Interviewer: What chemical problem does this site pose?

Designer: The target is a Type I restriction modification DNA specificity domain-containing protein from Bacillota, possibly just one domain of it. The site mixes aliphatic and aromatic side chains with lysine, arginine and acidic groups, so a binder has to cover greasy surface while accommodating the charges around it. Every structure and outcome here is computed, so effects on binding are a model's plausible guesses rather than measurements.

Interviewer: The target's sequence is: MRAEKQKLFEEGKIKKKDLEIPIVSQGDDNSYYEEVPYKIPENWEWVKLGSIGIWNSGATPPKANCSYYSSATIPWLLTGDLTDSYITNIPNKISELALKETSVKVNPTGSILIAMYGATVGKLGILTFPATTNQACCACSKLFQIEKLYLFYFLMAERNNFKFRAEGGAQPNISKNKIINTFIPLPPLPEQSRIVDKIEESFAIIDALI

The starting design, a 72-residue minibinder, is: MKREEEIAVLEEYARELLKNGPPNEDAFEEILEKIIEYAKEGKISKREALVLIIEFVIEFDWFLSLRKEEER

Here is the predicted structure of the unmutated complex.
């Protein structure tokens, strides 16, 4: 399947666009996990996001219990607080009692956050201090063998693909299950660092000029 | 509508630069300059430009890596 396209590209019979899938990261609907999207170099690997990180949804402590929100000091992120960058401000708080009595979890500094539904679906953030989140946010709190910013930028580029999976119906959403079953093309760590550096250099140029 | 068409023009521009040889630093810089030009002219948004940059950087590294593999 992808091997046929790769061979045709190598013989000069098809163009690079016919191989590339930056717009198409997965197959169509629910059967998108049967094959990897395209051929990659032997020192690259297709991995599922679930295998390279620990992913968990947040929670909302019951609003009827005022003690979960009184004398509150623990940051509790709502998806509207996401910035597509580092997160330095989380105005809402919950109490230590909420942390003890409910399923909400503290995510460590450096966790990558992604909004799963609502008006901000697909929006990202990176924690600069420990925080909890509501249930509309998924947190990746630990990474294995992947650069944090490589994953972060991949998710940013993937956002539209996530949003359009709910075509023809309700407001777009992403599930934790869809996130953990998404394939990412994973080069060796030194290459991931070079990719991130080049992205950030280019972003700095755009930020200075626009 | 118009933004989608402008993105397609940028993608075709990149395709033309890459079709006749392996990608290199000069080809990437030309694509980057075109993306910046489109963003400054309001043909694409800043966010659209950032996403295109991510996609092209990964694609260039992938393509260069595959070509090196084939040379060995």
């Amino acid at each position: 399947m992808r091997a046929e396209k790769q061979k045709l590209f190598e013989e000069g019979k098809i163009k690079k666009k016919d191989l590339e899938i930056p717009i198409v990261s997965q197959g169509d609907d629910n059967s998108y996990y049967e094959e990897v999207p395209y051929k990659i170099p032997e020192n690259w690997e297709w991995v599922k996001l679930g295998s390279i990180g620990i992913w968990n949804s947040g929670a909302t402590p019951p609003k009827a219990n005022c003690s979960y929100y009184s004398s509150a000091t623990i940051p509790w992120l709502l998806t509207g607080d996401l910035t597509d960058s580092y997160i330095t401000n989380i105005p809402n708080k919950i109490s230590e009692l909420a942390l003890k009595e409910t399923s909400v979890k503290v995510n460590p500094t450096g966790s990558i956050l992604i909004a799963m539904y609502g008006a901000t679906v697909g929006k990202l953030g990176i924690l600069t201090f420990p925080a909890t989140t509501n249930q509309a946010c998924c947190a990746c709190s630990k990474l294995f063998q992947i650069e944090k910013l490589y994953l972060f930028y991949f998710l940013m580029a993937e956002r539209n693909n996530f949003k359009f999976r709910a075509e023809g119906g309700a407001q777009p959403n992403i599930s934790k299950n869809k996130i953990i079953n998404t394939f990412i093309p994973l080069p060796p760590l030194p290459e991931q660092s070079r990719i991130v550096d080049k992205i950030e250099e280019s972003f700095a140029i755009i930020d200075a000029l626009i | 509508m118009k933004r989608e068409e402008e993105i397609a023009v940028l993608e075709e521009y990149a395709r033309e630069l890459l079709k006749n040889g392996p990608p290199n630093e000069d080809a990437f810089e030309e694509i980057l300059e075109k993306i910046i030009e489109y963003a400054k002219e309001g043909k694409i948004s800043k966010r659209e430009a950032l996403v295109l940059i991510i996609e092209f950087v990964i694609e260039f590294d992938w393509f260069l890596s595959l070509r090196k593999e084939e040379e060995r």

What happens on changing the binder's isoleucine 54 to glutamine, in helix 3?

Designer: That candidate comes out far behind in the prediction. Ile54 nestles among the target's Tyr153, Met156, Ala157, Ile199 and Phe203, and with glutamine the model cannot place the binder confidently. A polar amide probably finds too little to hydrogen-bond with in so greasy a pocket.

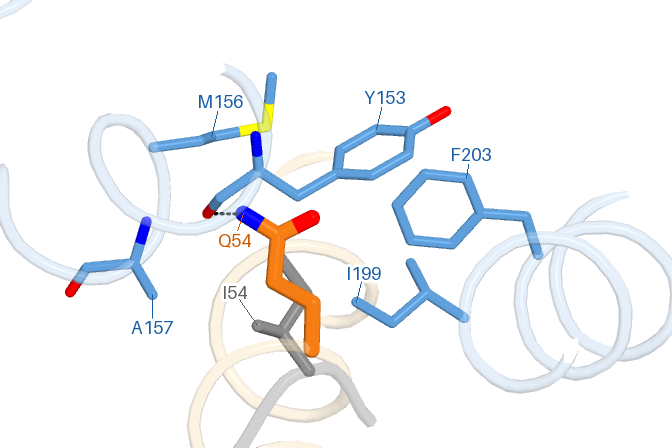
Isoleucine 54 to glutamine near Tyr153, Met156, Ala157, Ile199 and Phe203, with the old side chain gray, the new one orange and target residues blue. Only one of the repeated predictions is pictured each time, with dashes for its possible hydrogen bonds; the discussion ignores those that don't recur across predictions.

Interviewer: And leucine 50 to glutamate, a turn earlier?

Designer: It comes out about level, so the starting design remains the baseline, the best so far. Leucine touches the target's Phe203 and Ile206; glutamate keeps only Phe203 and brings negative charge near the target's Asp207. The binder's Glu25 also loses its salt bridge to Lys198, while its Arg47 reaches Met156. These contacts don't explain why it holds up.

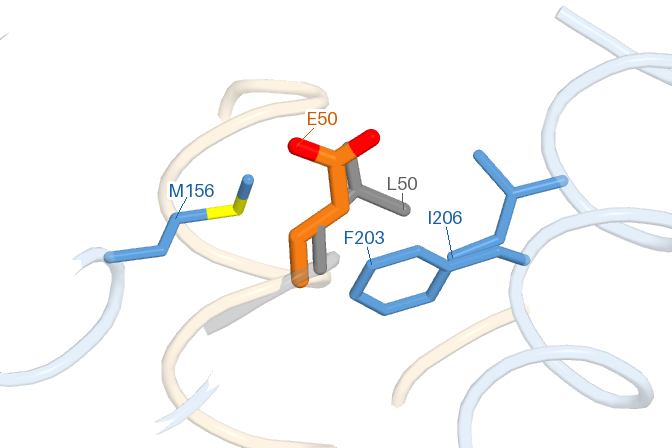
Leucine 50 to glutamate, with the target's Met156, Phe203 and Ile206.

Interviewer: What about serine 65 to aspartate?

Designer: The prediction is again roughly even, and serine stays. Both residues touch the target's Pro41. Aspartate trades serine's hydrogen bond to the target's Glu191 for bonds to Asn43 and Trp44, a gain perhaps cancelled by repulsion from Glu191.

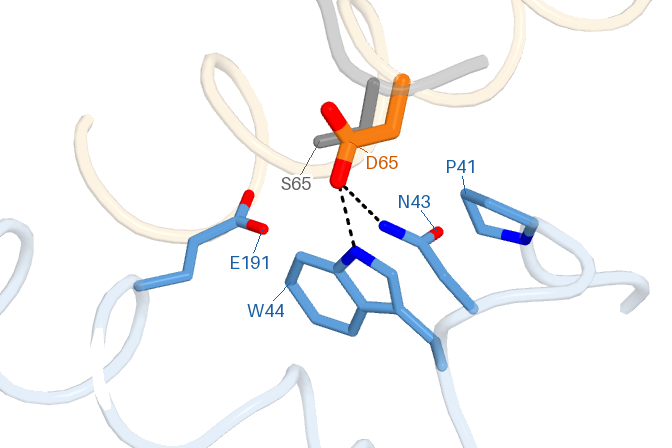
Serine 65 to aspartate, with the target's Pro41, Asn43, Trp44 and Glu191.

Interviewer: How does leucine 50 to tyrosine fare?

Designer: It comes out ahead in the prediction and becomes the baseline. Tyrosine preserves leucine's contacts with the target's Phe203 and Ile206 and adds a hydrogen bond to Asp207. A ring tipped with a hydroxyl seems well suited to this border between nonpolar and charged surface.

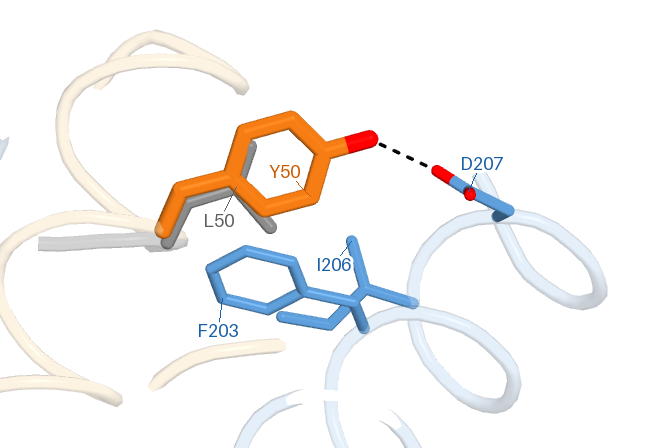
Leucine 50 to tyrosine, with the target's Phe203, Ile206 and Asp207.

Interviewer: With Tyr50 in place, what does valine 57 to threonine do?

Designer: The prediction puts it far ahead, so Thr57 joins Tyr50 in the baseline. Threonine has nearly valine's shape, with a hydroxyl replacing a methyl, and meets the same target residues: Ile195, Lys198 and Ile199. Elsewhere, the binder's Leu32 picks up Ser202 and its Trp62 picks up Pro185, while its Asp61 eases off Glu191. The binder may seat slightly better, but the local contacts don't account for so large a gain.

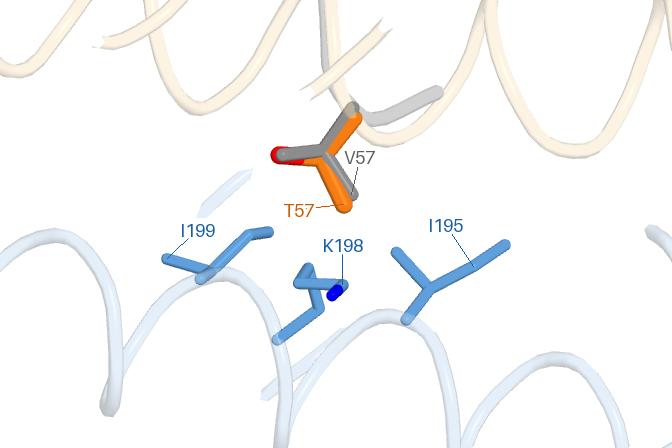
Valine 57 to threonine, with the target's Ile195, Lys198 and Ile199.

Interviewer: And aspartate 61 to tyrosine?

Designer: That comes out neither ahead nor behind, and is not kept. Aspartate lies against the target's Trp44 and Ile195, near the like-charged Glu191. Tyrosine removes that repulsion and spreads over Glu191, Arg194, Ile195 and Lys198, but leaves Trp44, and the binder's Arg47 loses a salt bridge to Asp84. The gains and losses may simply balance.

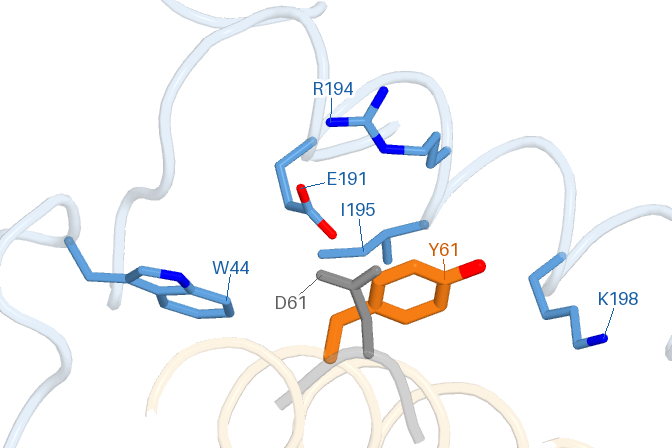
Aspartate 61 to tyrosine, with the target's Trp44, Glu191, Arg194, Ile195 and Lys198.

Interviewer: Over in helix 1, what about arginine 15 to tyrosine?

Designer: It falls behind in the prediction. Neither residue makes lasting contact with the target, so the interface offers no explanation. Arginine may help the binder's own helix.

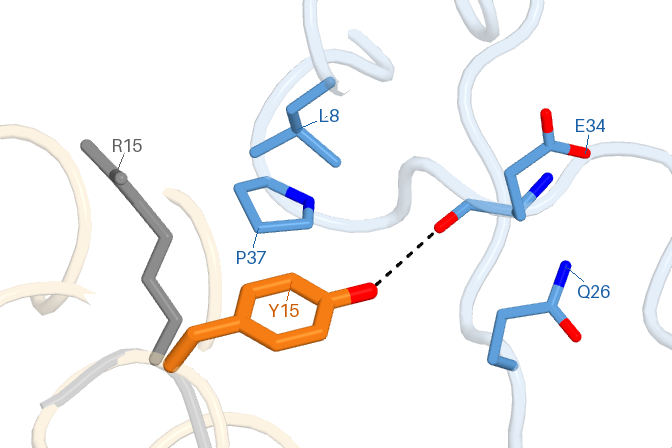
Arginine 15 to tyrosine, the old binder overlaid on the new pose, with the target's Leu8, Gln26, Glu34 and Pro37.

Interviewer: Back in helix 3, valine 51 to leucine?

Designer: This candidate also comes out behind. Valine rests on the target's Ala157, whereas the longer leucine reaches Met156 instead. The binder's Ser65 gains a hydrogen bond to Glu191, but its Leu32 loses Ser202, hinting at a less favorable seating.

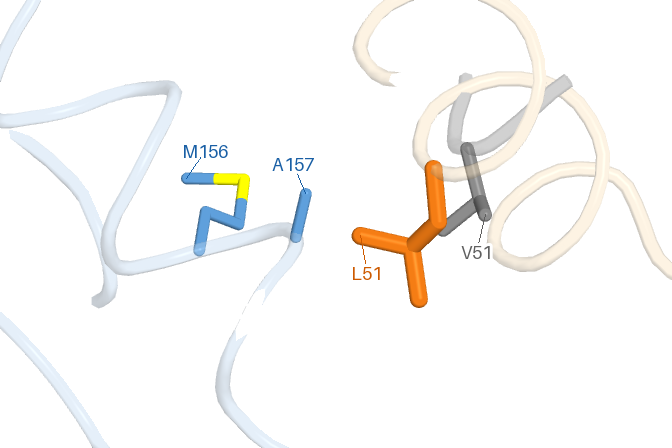
Valine 51 to leucine, with the target's Met156 and Ala157.

Interviewer: And valine 51 to glutamate?

Designer: The prediction has it about level with the baseline, which keeps valine. Glutamate likewise moves from the target's Ala157 to Met156, but it also forms a salt bridge with Arg159. That pairing, along with new contacts from the binder's Leu32 and Phe60, may offset the cost of leaving Ala157.

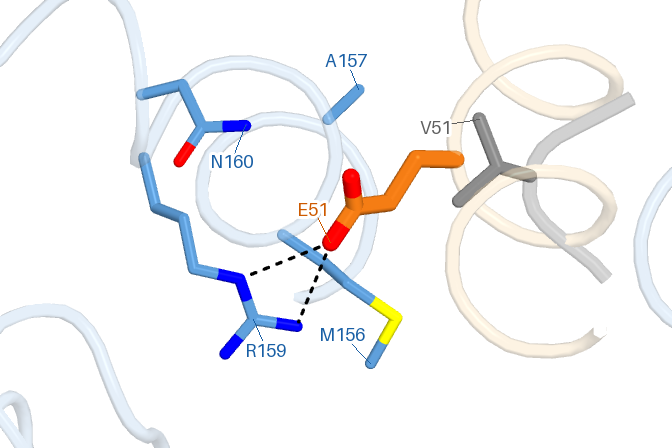
Valine 51 to glutamate, with the target's Met156, Ala157, Arg159 and Asn160.

Interviewer: What comes of leucine 66 to phenylalanine?

Designer: It ends up behind in the prediction. Leucine touches the target's Pro41, and phenylalanine adds Ile14, Lys39 and Ile40. However, the binder's Trp62, a turn away, loses the target's Trp46 and Pro185. The larger ring may win its contacts at its neighbor's expense.

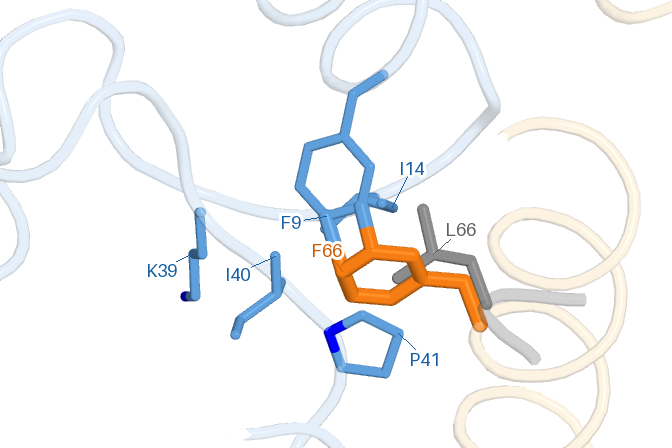
Leucine 66 to phenylalanine, the old binder overlaid on the new pose, with the target's Phe9, Ile14, Lys39, Ile40 and Pro41.

Interviewer: And leucine 66 to isoleucine?

Designer: That one comes out far behind. Isoleucine still touches the target's Pro41, but the binder's Trp62 again loses Pro185. Branching next to the backbone suits a helix less well and might disturb this end, though the contacts hardly explain the size of the drop.

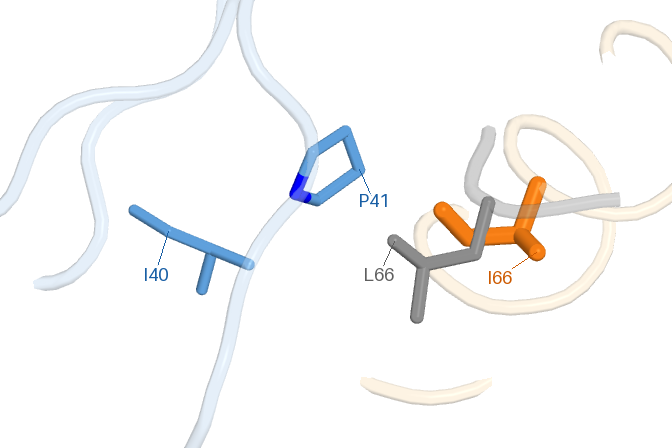
Leucine 66 to isoleucine, with the target's Ile40 and Pro41.

Interviewer: In helix 2, how about isoleucine 36 to tryptophan?

Designer: The prediction leaves it far behind. Tryptophan meets the target's Ile206 and Leu209, as isoleucine does, but the whole binder shifts. Its Ala39 loses the target's Ile210, and its Lys40 loses Leu209. The indole is probably too bulky for the gap between these helices.

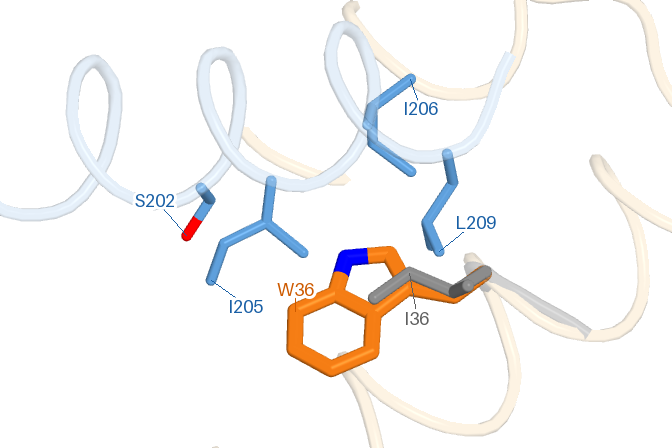
Isoleucine 36 to tryptophan, the old binder overlaid on the new pose, with the target's Ser202, Ile205, Ile206 and Leu209.

Interviewer: What about isoleucine 36 to threonine?

Designer: It comes out behind, though by less. The shorter, more polar threonine keeps the target's Ile206 but no longer reaches Leu209. Together, these candidates suggest that the position needs a medium-sized hydrophobic side chain.

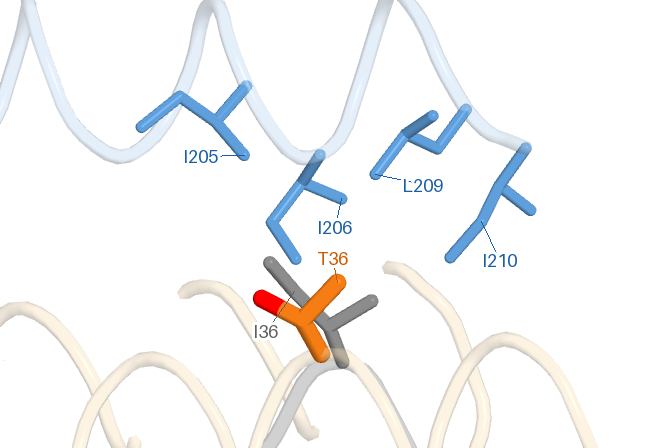
Isoleucine 36 to threonine, with the target's Ile205, Ile206, Leu209 and Ile210.

Interviewer: And serine 65 to isoleucine?

Designer: Here the baseline stays ahead in the prediction. In the baseline, serine touches the target's Pro41 and now hydrogen-bonds to Trp44. Isoleucine gives up both and leans on Glu191, while the binder's Trp62 loses the target's Trp46. Since aspartate is tolerated earlier, a small hydrogen-bonding group seems to be what fits.

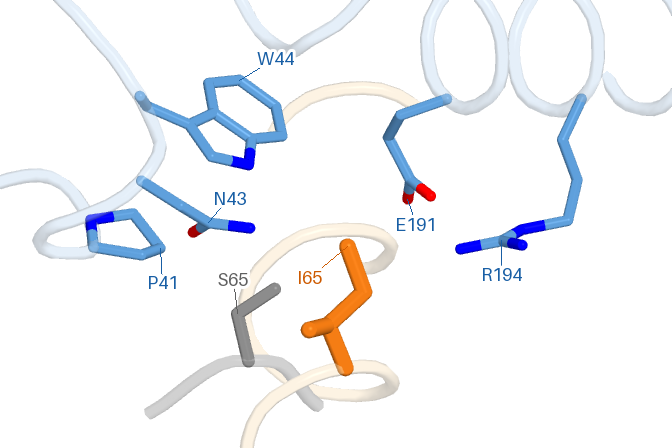
Serine 65 to isoleucine, with the target's Pro41, Asn43, Trp44, Glu191 and Arg194.

Interviewer: What does isoleucine 35 to valine do?

Designer: It comes out essentially level and is not carried forward. Isoleucine only grazes the target's Ile206, and valine makes no consistent contact, so there is presumably little to lose by trimming it.

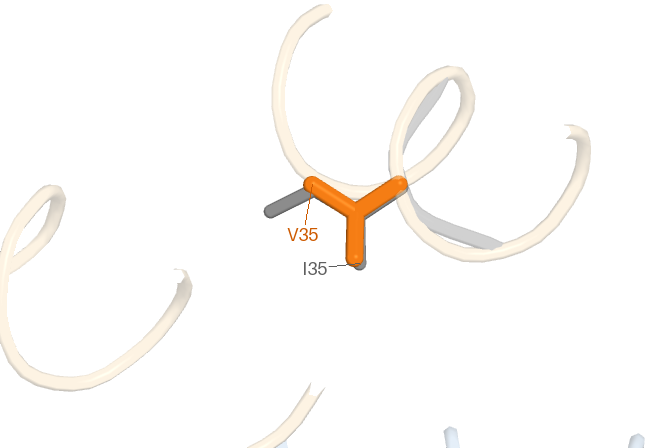
Isoleucine 35 to valine, the old binder overlaid on the new pose, with no target residue near enough to draw.

Interviewer: Near the binder's C-terminus, glutamate 69 to arginine?

Designer: It lands far behind in the prediction. Glutamate sits against the target's Pro41 and Glu42 and hydrogen-bonds to the backbone of Glu42, despite their like charges. Arginine might be expected to pair with Glu42, yet it holds no stable contact, and the binder's Trp62 loses the target's Trp46 and Pro185. The backbone bond probably matters more than the repulsion.

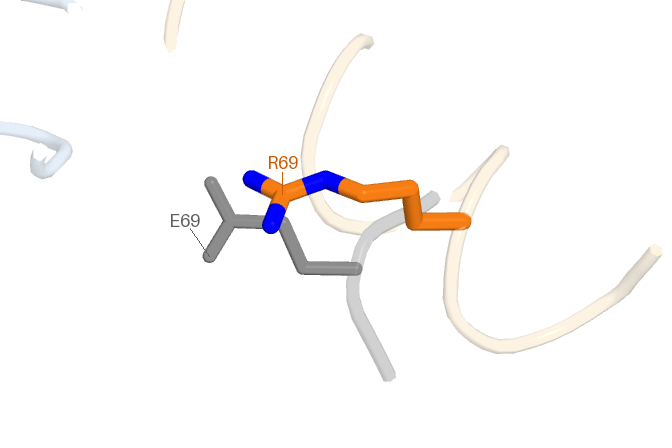
Glutamate 69 to arginine, the old binder overlaid on the new pose, with no target residue near enough to draw.

Interviewer: And phenylalanine 28 to glutamate, in helix 2?

Designer: That candidate comes out behind. Both side chains lie against the target's Lys198, but glutamate forms no salt bridge with it, and the binder's Glu25 loses the one it has. The binder's Trp62 also slips off Pro185. The ring may be better at covering the lysine's hydrocarbon stem and keeping it in place.

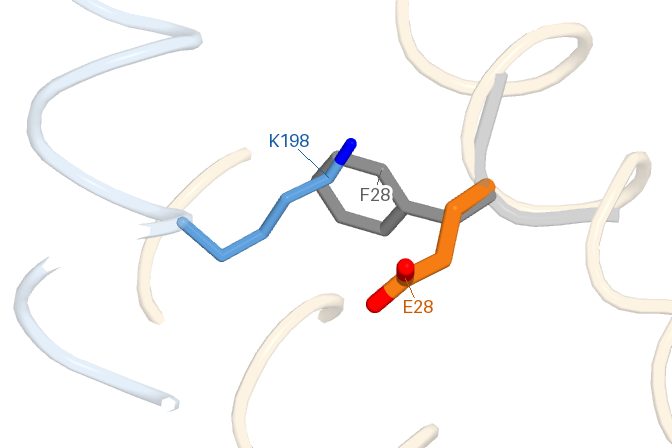
Phenylalanine 28 to glutamate, the old binder overlaid on the new pose, with the target's Lys198.

Interviewer: What about tyrosine 50 to threonine?

Designer: The prediction places it far behind. Threonine keeps the target's Phe203 but loses Ile206 and the hydrogen bond to Asp207. Its hydroxyl is probably on too short a side chain to replace tyrosine's. Glutamate also loses Ile206 yet matches leucine in the earlier baseline, so that loss alone is unlikely to be the reason.

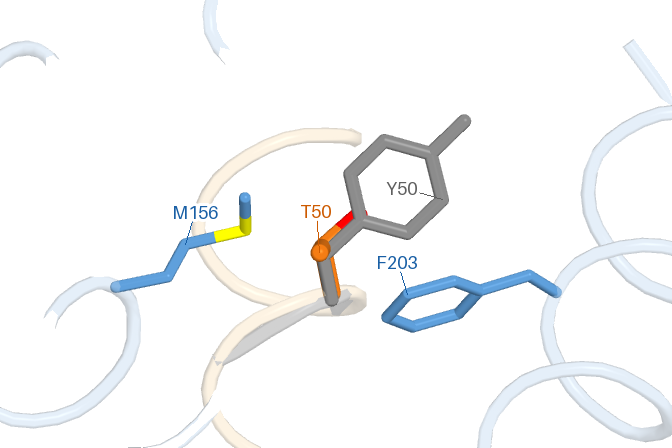
Tyrosine 50 to threonine, the old binder overlaid on the new pose, with the target's Met156 and Phe203.

Interviewer: Which design is best overall?

Designer: The one carrying leucine 50 to tyrosine and valine 57 to threonine. It comes out far ahead of the start in the prediction, with a confidently modelled interface.

Its sequence is: MKREEEIAVLEEYARELLKNGPPNEDAFEEILEKIIEYAKEGKISKREAYVLIIEFTIEFDWFLSLRKEEER

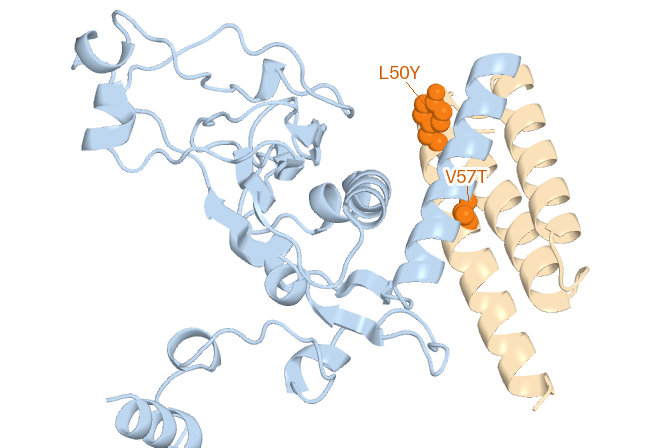
The final complex, with the target pale blue, the binder pale orange and the changed side chains, Tyr50 and Thr57, as orange spheres.

Interviewer: So what does this target want from a binder?

Designer: The predictions favor a hydrophobic center, with the binder's Ile54 in the pocket around Tyr153 and Phe203, and its medium-sized Ile36 against Ile206 and Leu209. At the binder's position 50 they favor a ring that reaches Asp207 with a hydroxyl, and at 57, threonine over valine, for reasons that remain unclear.

Toward the target's Pro41 loop, they favor the binder's Leu66, a small polar residue at 65, and Glu69 bonded to the target's backbone. The binder's Trp62 is never changed itself, but several losing candidates loosen its hold on the target's Trp46 or Pro185. Around the target's Lys198, they favor keeping the binder's Phe28 beside the Glu25 salt bridge.

The binder's positions 35 and 61 look more forgiving, and 51 accepts glutamate but suffers with leucine. The predictions argue against putting an amide in the central pocket, adding bulk at 36, 65 or 66, swapping Leu66 for isoleucine, shortening 36 or 50 to threonine, and choosing a charge merely because its opposite lies nearby.